# Covering the Helical Face of an HNH Endonuclease

## The surface under the binder

The target was an HNH endonuclease from Bacteria, or possibly one domain of it. The binder covered a surface built mainly from helix, where greasy side chains sat among positively charged ones and aromatic rings clustered toward the end of the chain. A neighboring strand added more aromatic and aliphatic surface. Such a face offers a binder two kinds of handle: nonpolar patches to cover, and positive charges to pair with acids.

Target sequence: MIEHRGDIHHIFPRQYLKENGFSQSQYNQVANYVYVQQEINIKVGKRSPADYIGQIREQCQSGKLAFGGIDTLSDFEANLEANCIPGNIYEMTLKDYDEFLGVRRILMARKIKRYYQNL

The binder was a minibinder of 63 residues, folded as a small bundle of helices.

Starting binder sequence: MSKEAEKEIKRLIKDGDKDEVKVVDKIFDIIKNLSPKEKEKRKKFLEKPFSPEQRKALYSYIN

Computed backbone of the complex, before any changes:
């Protein structure tokens, strides 16, 4: 049996939030989840989104790291939008977590509403 | 019971909430508390707008 590559990730990593005093109920929120379709050659660990997603963004610009066929800045930005991730995620650190959750929830709600309104 | 949940999910999708930020969590909390059979039916409201990869993230939260 061939297993699919990919995994469910916390956008603000679990270890990053936990080590900064966040509880499980605070970091295990649907707005903080994303599916990563292929392995990322970047250690996420306890790094902020500004750190690790910033690095991913730079590597997409240079063509060194393809994220599911993503090798341009434009494709990187389109991937964020498709996943309802705020476009400025690569600037976000601990202080931005609550704002991030709120913005992403709104983006998700609007995507769902727009889909059904345009049927 | 299931009909009431479907009604509320449809209302949240179309009309939203006065606090737009609460819409998504309210929908997922309704689905999360349904029986396994009803969860499968109601997940369809969320699946169509999102890619298969995004659906897997949503299922992780709901299940």
């Amino acid at each position: 049996m061939i297993e699919h590559r990919g995994d469910i990730h916390h956008i603000f990593p679990r270890q990053y939030l936990k080590e900064n005093g966040f509880s499980q109920s605070q970091y295990n929120q649907v707005a903080n989840y994303v599916y990563v379709q292929q392995e990322i050659n970047i250690k996420v660990g306890k790094r902020s989104p500004a750190d690790y997603i910033g690095q991913i963004r730079e590597q997409c610009q240079s063509g060194k790291l393809a994220f599911g066929g993503i090798d341009t800045l434009s494709d990187f930005e389109a991937n964020l939008e498709a996943n309802c991730i705020p476009g400025n995620i690569y600037e976000m650190t601990l202080k931005d977590y609550d704002e991030f959750l709120g913005v992403r929830r709104i983006l998700m709600a609007r995507k769902i509403k727009r889909y059904y309104q345009n049927l | 019971m299931s009909k009431e949940a479907e009604k509320e999910i449809k209302r949240l999708i179309k009309d939203g909430d006065k606090d737009e930020v609460k819409v998504v969590d309210k929908i997922f909390d309704i689905i999360k508390n349904l029986s396994p059979k009803e969860k499968e039916k109601r997940k369809k409201f969320l699946e169509k707008p999102f890619s298969p990869e995004q659906r897997k993230a949503l299922y992780s939260y709901i299940n």

In the starting model, helix 2 of the binder ran along target residues G102 to R110. Binder E20 formed a salt bridge with target R110, and binder D25 formed one with target R105. Binder helix 3 and the loop after it covered target I112, Y115 and Y116, while binder helix 4 lay against target V30, Y33, V34 and Y35. Structures and binding changes alike were computed, and no measurement has confirmed the direction of any change.

Each mutant was built on the template, meaning the best design so far, and compared with it. The starting design was the first template.

## Helix 4 beside V30 and M108

The first mutant was L58F. Binder L58 sat in helix 4 and made only marginal contact with target V30 and M108. The mutation kept the position nonpolar but replaced a compact side chain with a larger aromatic ring. Predicted binding was far weaker, and the template stayed as it was. The model gave no trustworthy placement for F58, so its new contacts could not be read. Perhaps the larger ring did not fit comfortably in this background.

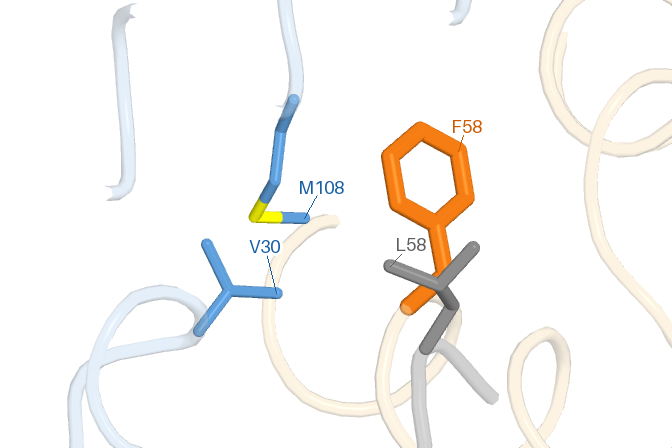
Close-up of L58F, with the old side chain in gray, the new one in orange, and target residues V30 and M108 in blue. Throughout, dashed lines are the polar contacts of just the one model drawn; the description keeps to bonds found in a majority of the models.

The next mutant combined P49L+L58F+S60A. Binder P49, in helix 3, rested against target I112, Y115 and Y116; L58 was the residue just described; and S60, also in helix 4, only grazed target I8. Together the mutations were expected to reduce affinity, and the template was kept. None of the three new side chains was placed reliably. With three changes made at once, the loss could not be assigned to any one of them.

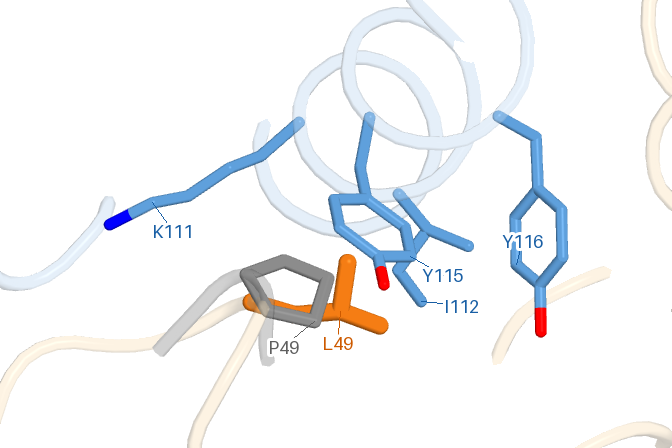
Close-up of P49L, with target residues K111, I112, Y115 and Y116.

## Helix 2 beside G102 and R105

V21K came next. Binder V21, in helix 2, lay against target G102 and R105. The mutation exchanged a small nonpolar side chain for a long, positively charged one. It was predicted to destabilize the complex by a large margin, so V21 remained in the template. The position of K21 was uncertain, but a positive charge beside target R105 probably invited repulsion.

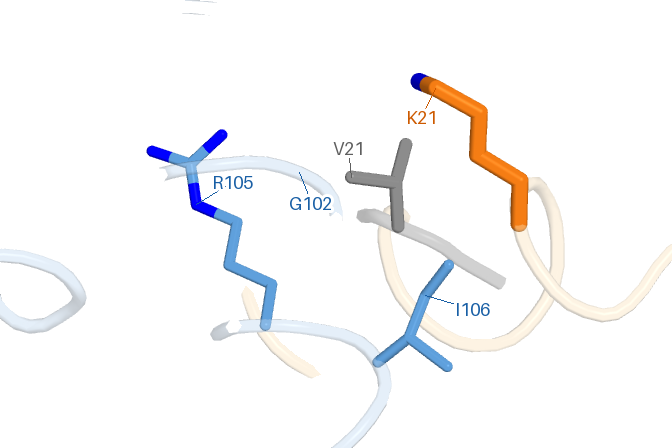
Close-up of V21K, with target residues G102, R105 and I106.

## The loop and the start of helix 4

The following mutant was E53Y. Binder E53, in the loop before helix 4, touched target Y35 and Q37 and hydrogen-bonded to Q37. Tyrosine brought a ring and a hydroxyl but no negative charge. Predicted binding was much weaker, and the template did not change. No dependable pose emerged for Y53. One plausible reason was the loss of the acidic group that had partnered Q37.

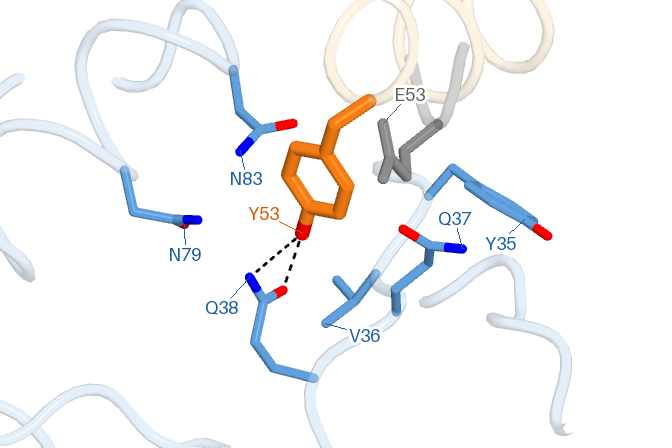
Close-up of E53Y, with target residues Y35, V36, Q37, Q38, N79 and N83.

One residue along, at the start of helix 4, the mutation was Q54W. The side chain of binder Q54 hydrogen-bonded to the backbone of target A82. Tryptophan was far bulkier and mostly nonpolar. The change was predicted to diminish binding severely, and Q54 stayed. The model could not settle W54 with any confidence; its bulk may have been hard to accommodate.

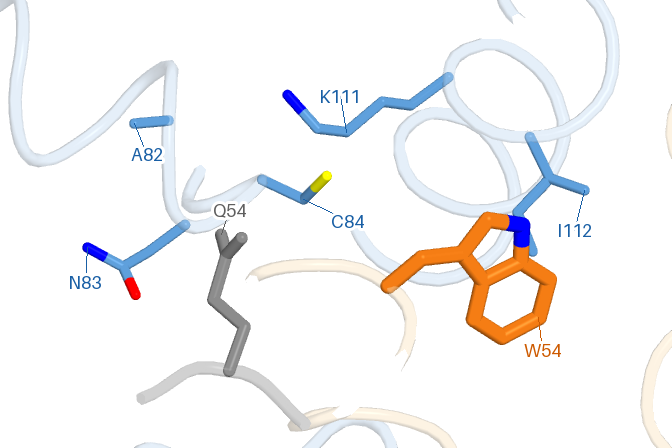
Close-up of Q54W, laid onto the earlier design's pose, with target residues A82, N83, C84, K111 and I112.

The same position was then changed the other way in size, with Q54S. Serine was polar, like the glutamine that had bonded to the backbone of target A82, but much shorter. This mutant, too, was expected to reduce affinity greatly, leaving the template untouched. S54 had no reliable placement. Its short side chain may simply have reached too little of the target.

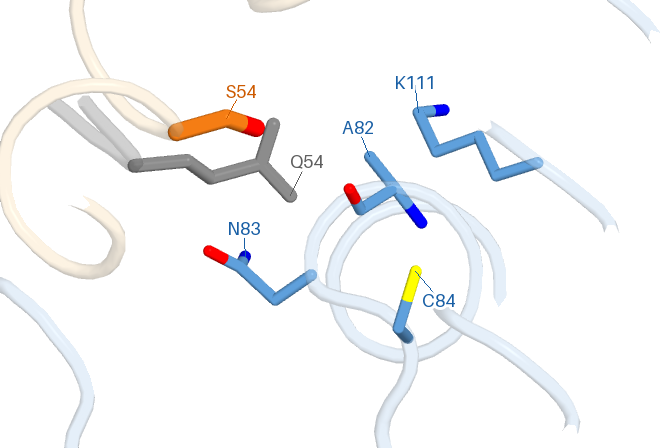
Close-up of Q54S, laid onto the earlier design's pose, with target residues A82, N83, C84 and K111.

## From Y115 to V30

K48F moved the discussion to helix 3. Binder K48 lay against target Y115, and the mutation replaced its long, charged side chain with an aromatic ring. On paper, a ring beside a tyrosine looked reasonable. The complex was nevertheless predicted to be strongly destabilized, and K48 was retained. F48 was not placed with confidence, and the known contacts did not explain the size of the loss.

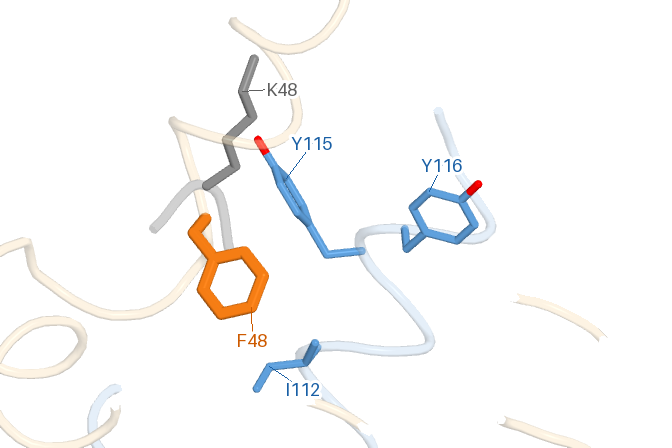
Close-up of K48F, with target residues I112, Y115 and Y116.

In F28I, the residue at issue was binder F28 in helix 2, which covered target V30. Isoleucine was still greasy, but smaller and not aromatic. Predicted binding fell sharply, and the template kept its phenylalanine. The pose of I28 was not trustworthy. Less cover over V30 was a possible cause, though one contact was thin evidence for so large a change.

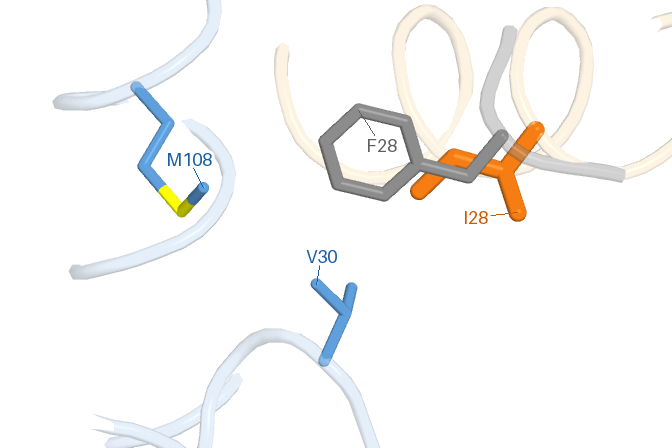
Close-up of F28I, laid onto the earlier design's pose, with target residues V30 and M108.

## Back to the loop, by Q37 and K111

E53M returned to the loop residue that touched target Y35 and Q37 and hydrogen-bonded to Q37. Methionine was flexible and nonpolar, with no charge. The mutant was predicted to bind far more weakly than the template, which again carried forward unchanged. M53 could not be positioned reliably. Like tyrosine before it, methionine lacked the acid's negative charge, which fitted the same tentative explanation.

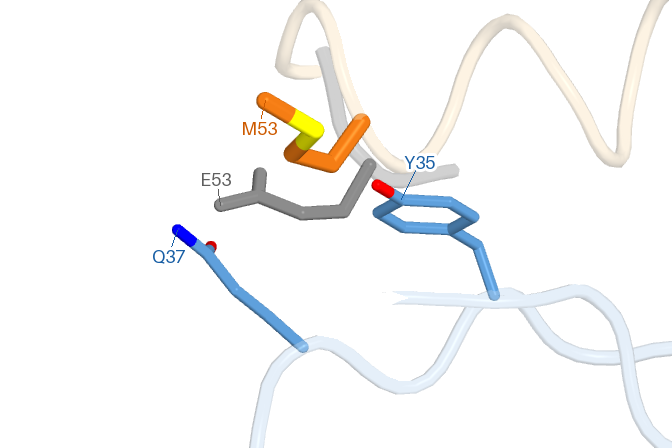
Close-up of E53M, with target residues Y35 and Q37.

Another triple mutant followed: K44R+F50I+S60T. Binder K44, in helix 3, had no steady target contact. Binder F50, in the loop, covered target K111 and I112, and S60 made slight contact with target I8. The combination was expected to reduce affinity by a wide margin, so all three original residues stayed. None of the replacements had a dependable pose. Trading the F50 ring for a smaller side chain may have contributed, but the three effects were never separated.

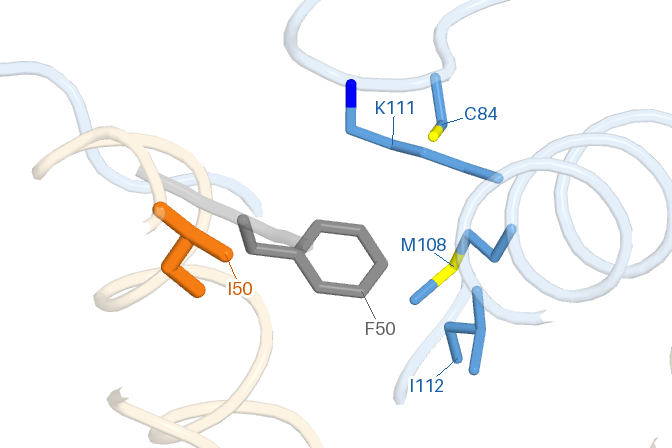
Close-up of F50I, laid onto the earlier design's pose, with target residues C84, M108, K111 and I112.

## Helix 4 and its neighbors

The next mutant was P49L+Q54L+L58F. In the template, P49 rested against target I112, Y115 and Y116; Q54 hydrogen-bonded to the backbone of target A82; and L58 lightly touched target V30 and M108. All three replacements were nonpolar. Together they were predicted to boost binding, and this mutant became the new template.

The contacts had rearranged. L49 now touched only target Y116, L54 covered target C84 and K111, and F58 lay firmly against V30 and M108. Elsewhere, the backbone hydrogen bond from binder F45 to target Y116 was lost, while binder K10 gained contact with that same tyrosine. Broader nonpolar cover probably helped, although the gain belonged to the trio.

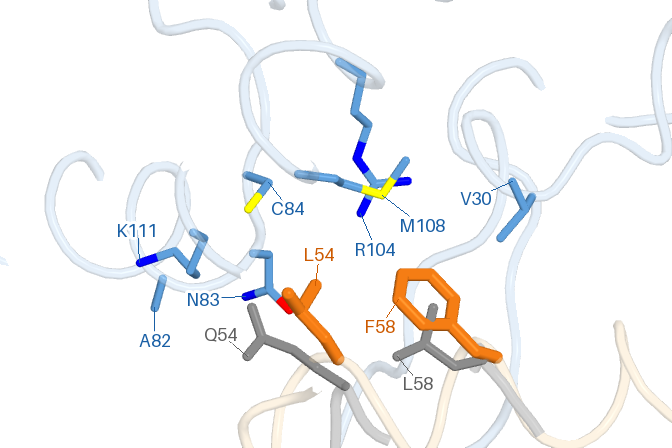
Close-up of Q54L and L58F, with target residues V30, A82, N83, C84, R104, M108 and K111.

K56R was made on this new template. Binder K56, in helix 4, lay against target Y35, and arginine kept the positive charge while changing its shape. The mutant was expected to reduce affinity, and K56 stayed. R56 still touched Y35, and binder S60 gained contact with target I8, but binder R55 lost its hydrogen bond to target Y115. That lost bond may have outweighed the gain.

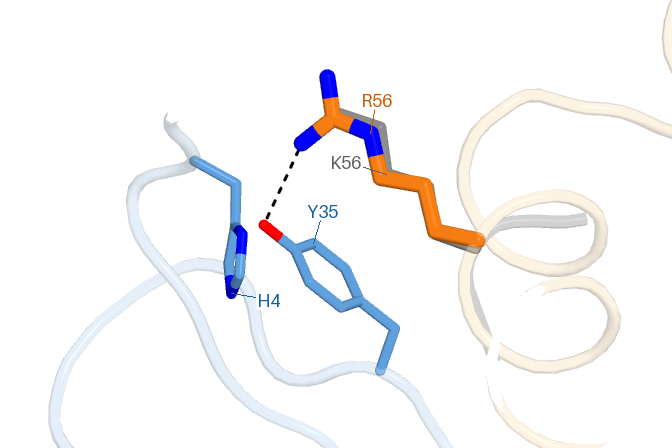
Close-up of K56R, with target residues H4 and Y35.

S60A was then tested alone. Binder S60 had only a marginal contact with target I8, and the mutation removed its hydroxyl. The complex was predicted to be more stable, so A60 joined P49L, Q54L and L58F in the template. A60 now sat against I8, and binder P52 gained contact with target Y115. A nonpolar side chain probably suited I8 better than a polar one.

This template also allowed a useful comparison. It differed from the earlier P49L+L58F+S60A mutant only by Q54L. That mutant had fallen below the starting design, whereas this one stood above it, so the predictions favored L54 in this setting.

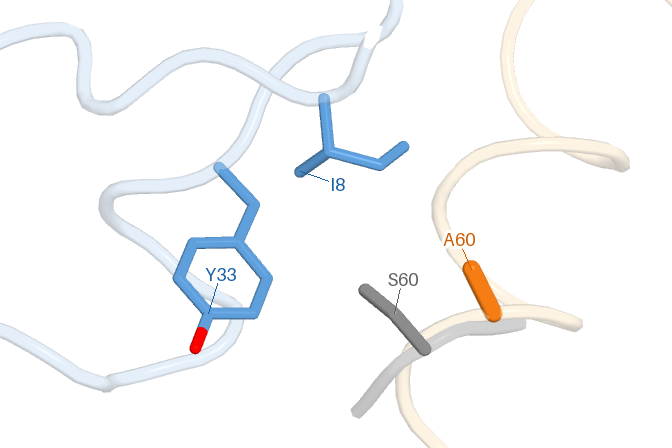
Close-up of S60A, with target residues I8 and Y33.

## Helix 2 along the target's basic helix

E20L+V24Q+L54F came next. Binder E20 touched target I106 and R110 and formed the salt bridge with R110. Binder V24 lay against target R105, M108 and A109, and L54 against target N83 and C84. Predicted binding was far weaker, and the template was kept. No new side chain was confidently placed. Losing the charge pair with R110 was a likely contributor, but the mutations could not be told apart.

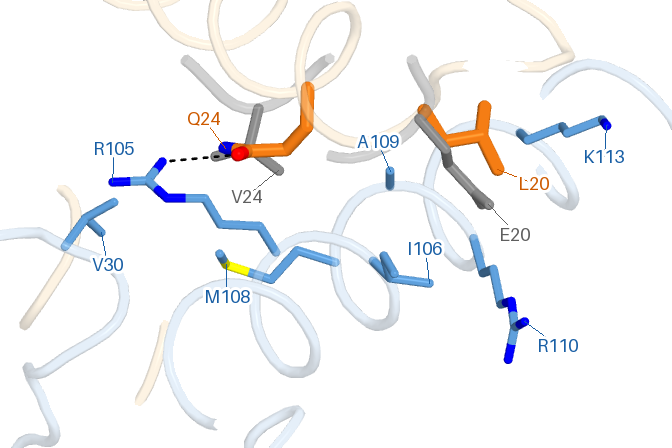
Close-up of E20L and V24Q, with target residues V30, R105, I106, M108, A109, R110 and K113.

V21K was tried again, now on the newer template, where V21 still touched target G102 and R105. It was again predicted to diminish binding, and valine stayed. This time K21 was clearly placed, and it touched the same two residues. Keeping the contacts was therefore not enough; like charges near R105 remained the likely problem.

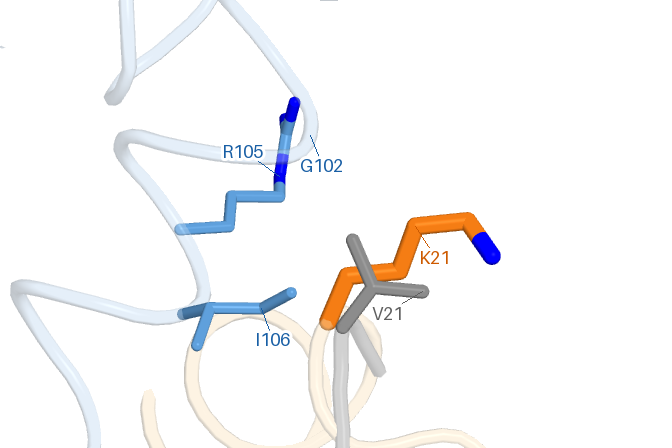
Close-up of V21K on the newer template, with target residues G102, R105 and I106.

At position 28 the mutation was now F28V. Binder F28 still lay against target V30, and valine was smaller even than the isoleucine tried before. Predicted binding was stronger, and F28V entered the template. V28 itself had no steady target contact, while L54 gained target M108 and gave up N83. Smaller size alone could not explain both results at this position. F58 already covered V30 in this background, which may have made F28 dispensable.

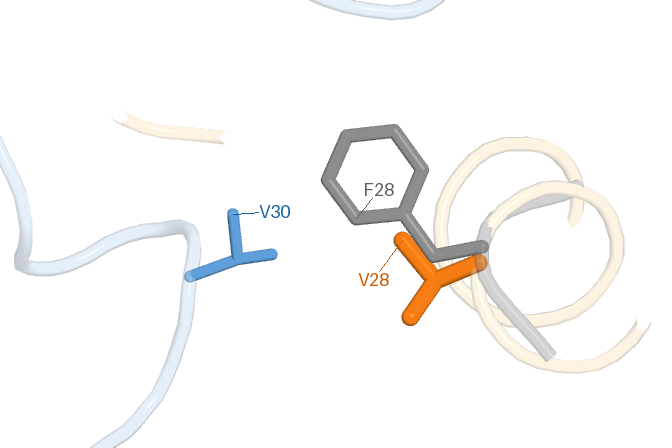
Close-up of F28V, with target residue V30.

V24E changed one residue in the middle of helix 2. Binder V24 lay against target R105, M108 and A109, and glutamate offered a negative charge near an arginine. The mutant was nonetheless predicted to destabilize the complex severely, and V24 stayed. E24 had no reliable pose. A charge was probably costly beside nonpolar M108 and A109.

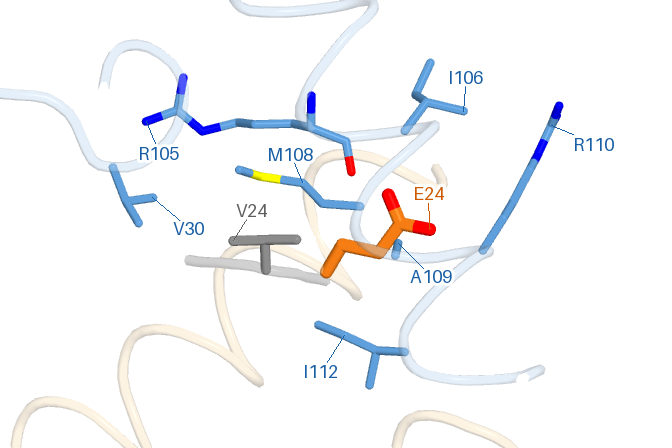
Close-up of V24E, laid onto the earlier design's pose, with target residues V30, R105, I106, M108, A109, R110 and I112.

## The design that came out ahead

With the series complete, the best design was the one carrying F28V+P49L+Q54L+L58F+S60A. Its predicted binding was far stronger than that of the starting design, and its modelled interface was confident.

Final binder sequence: MSKEAEKEIKRLIKDGDKDEVKVVDKIVDIIKNLSPKEKEKRKKFLEKLFSPELRKAFYAYIN

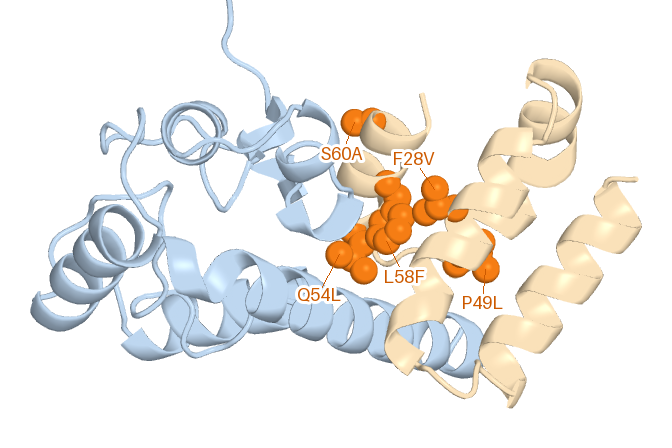
The whole final complex, with the target in pale blue, the binder in pale orange, and the side chains that differ from the start shown as orange spheres.

## What this target wants from a binder

Along the target's basic helix, the predictions favored small nonpolar side chains at binder positions 21 and 24, flanked by acids. Lysine at 21 lost in both backgrounds, and glutamate at 24 lost heavily on its own. E20 and D25 paired with target R110 and R105 in the final model; E20 was replaced only within a losing combination, and D25 was never tested.

Helix 4 favored nonpolar cover: L54 over target C84, M108 and K111, F58 over V30 and M108, and A60 against I8. Context mattered, though. F58 lost when introduced alone, and at position 54 serine and tryptophan each lost in the starting background. Phenylalanine there lost only as part of a group, so its own effect stayed unknown. Position 28 also depended on its surroundings, with isoleucine losing early and valine winning later.

Near the target's terminal tyrosines, K48 was better left alone than made aromatic. L49 was supported only in company, and F50 was questioned only in company. K56 was favored over arginine beside Y35. E53 was favored over tyrosine and methionine in the starting background, although its contact with Q37 was absent from the final model.

The predictions thus favored matching nonpolar patches with well-fitted nonpolar side chains, placing acids opposite R105 and R110, and avoiding positive charge beside R105 or any charge against M108 and A109.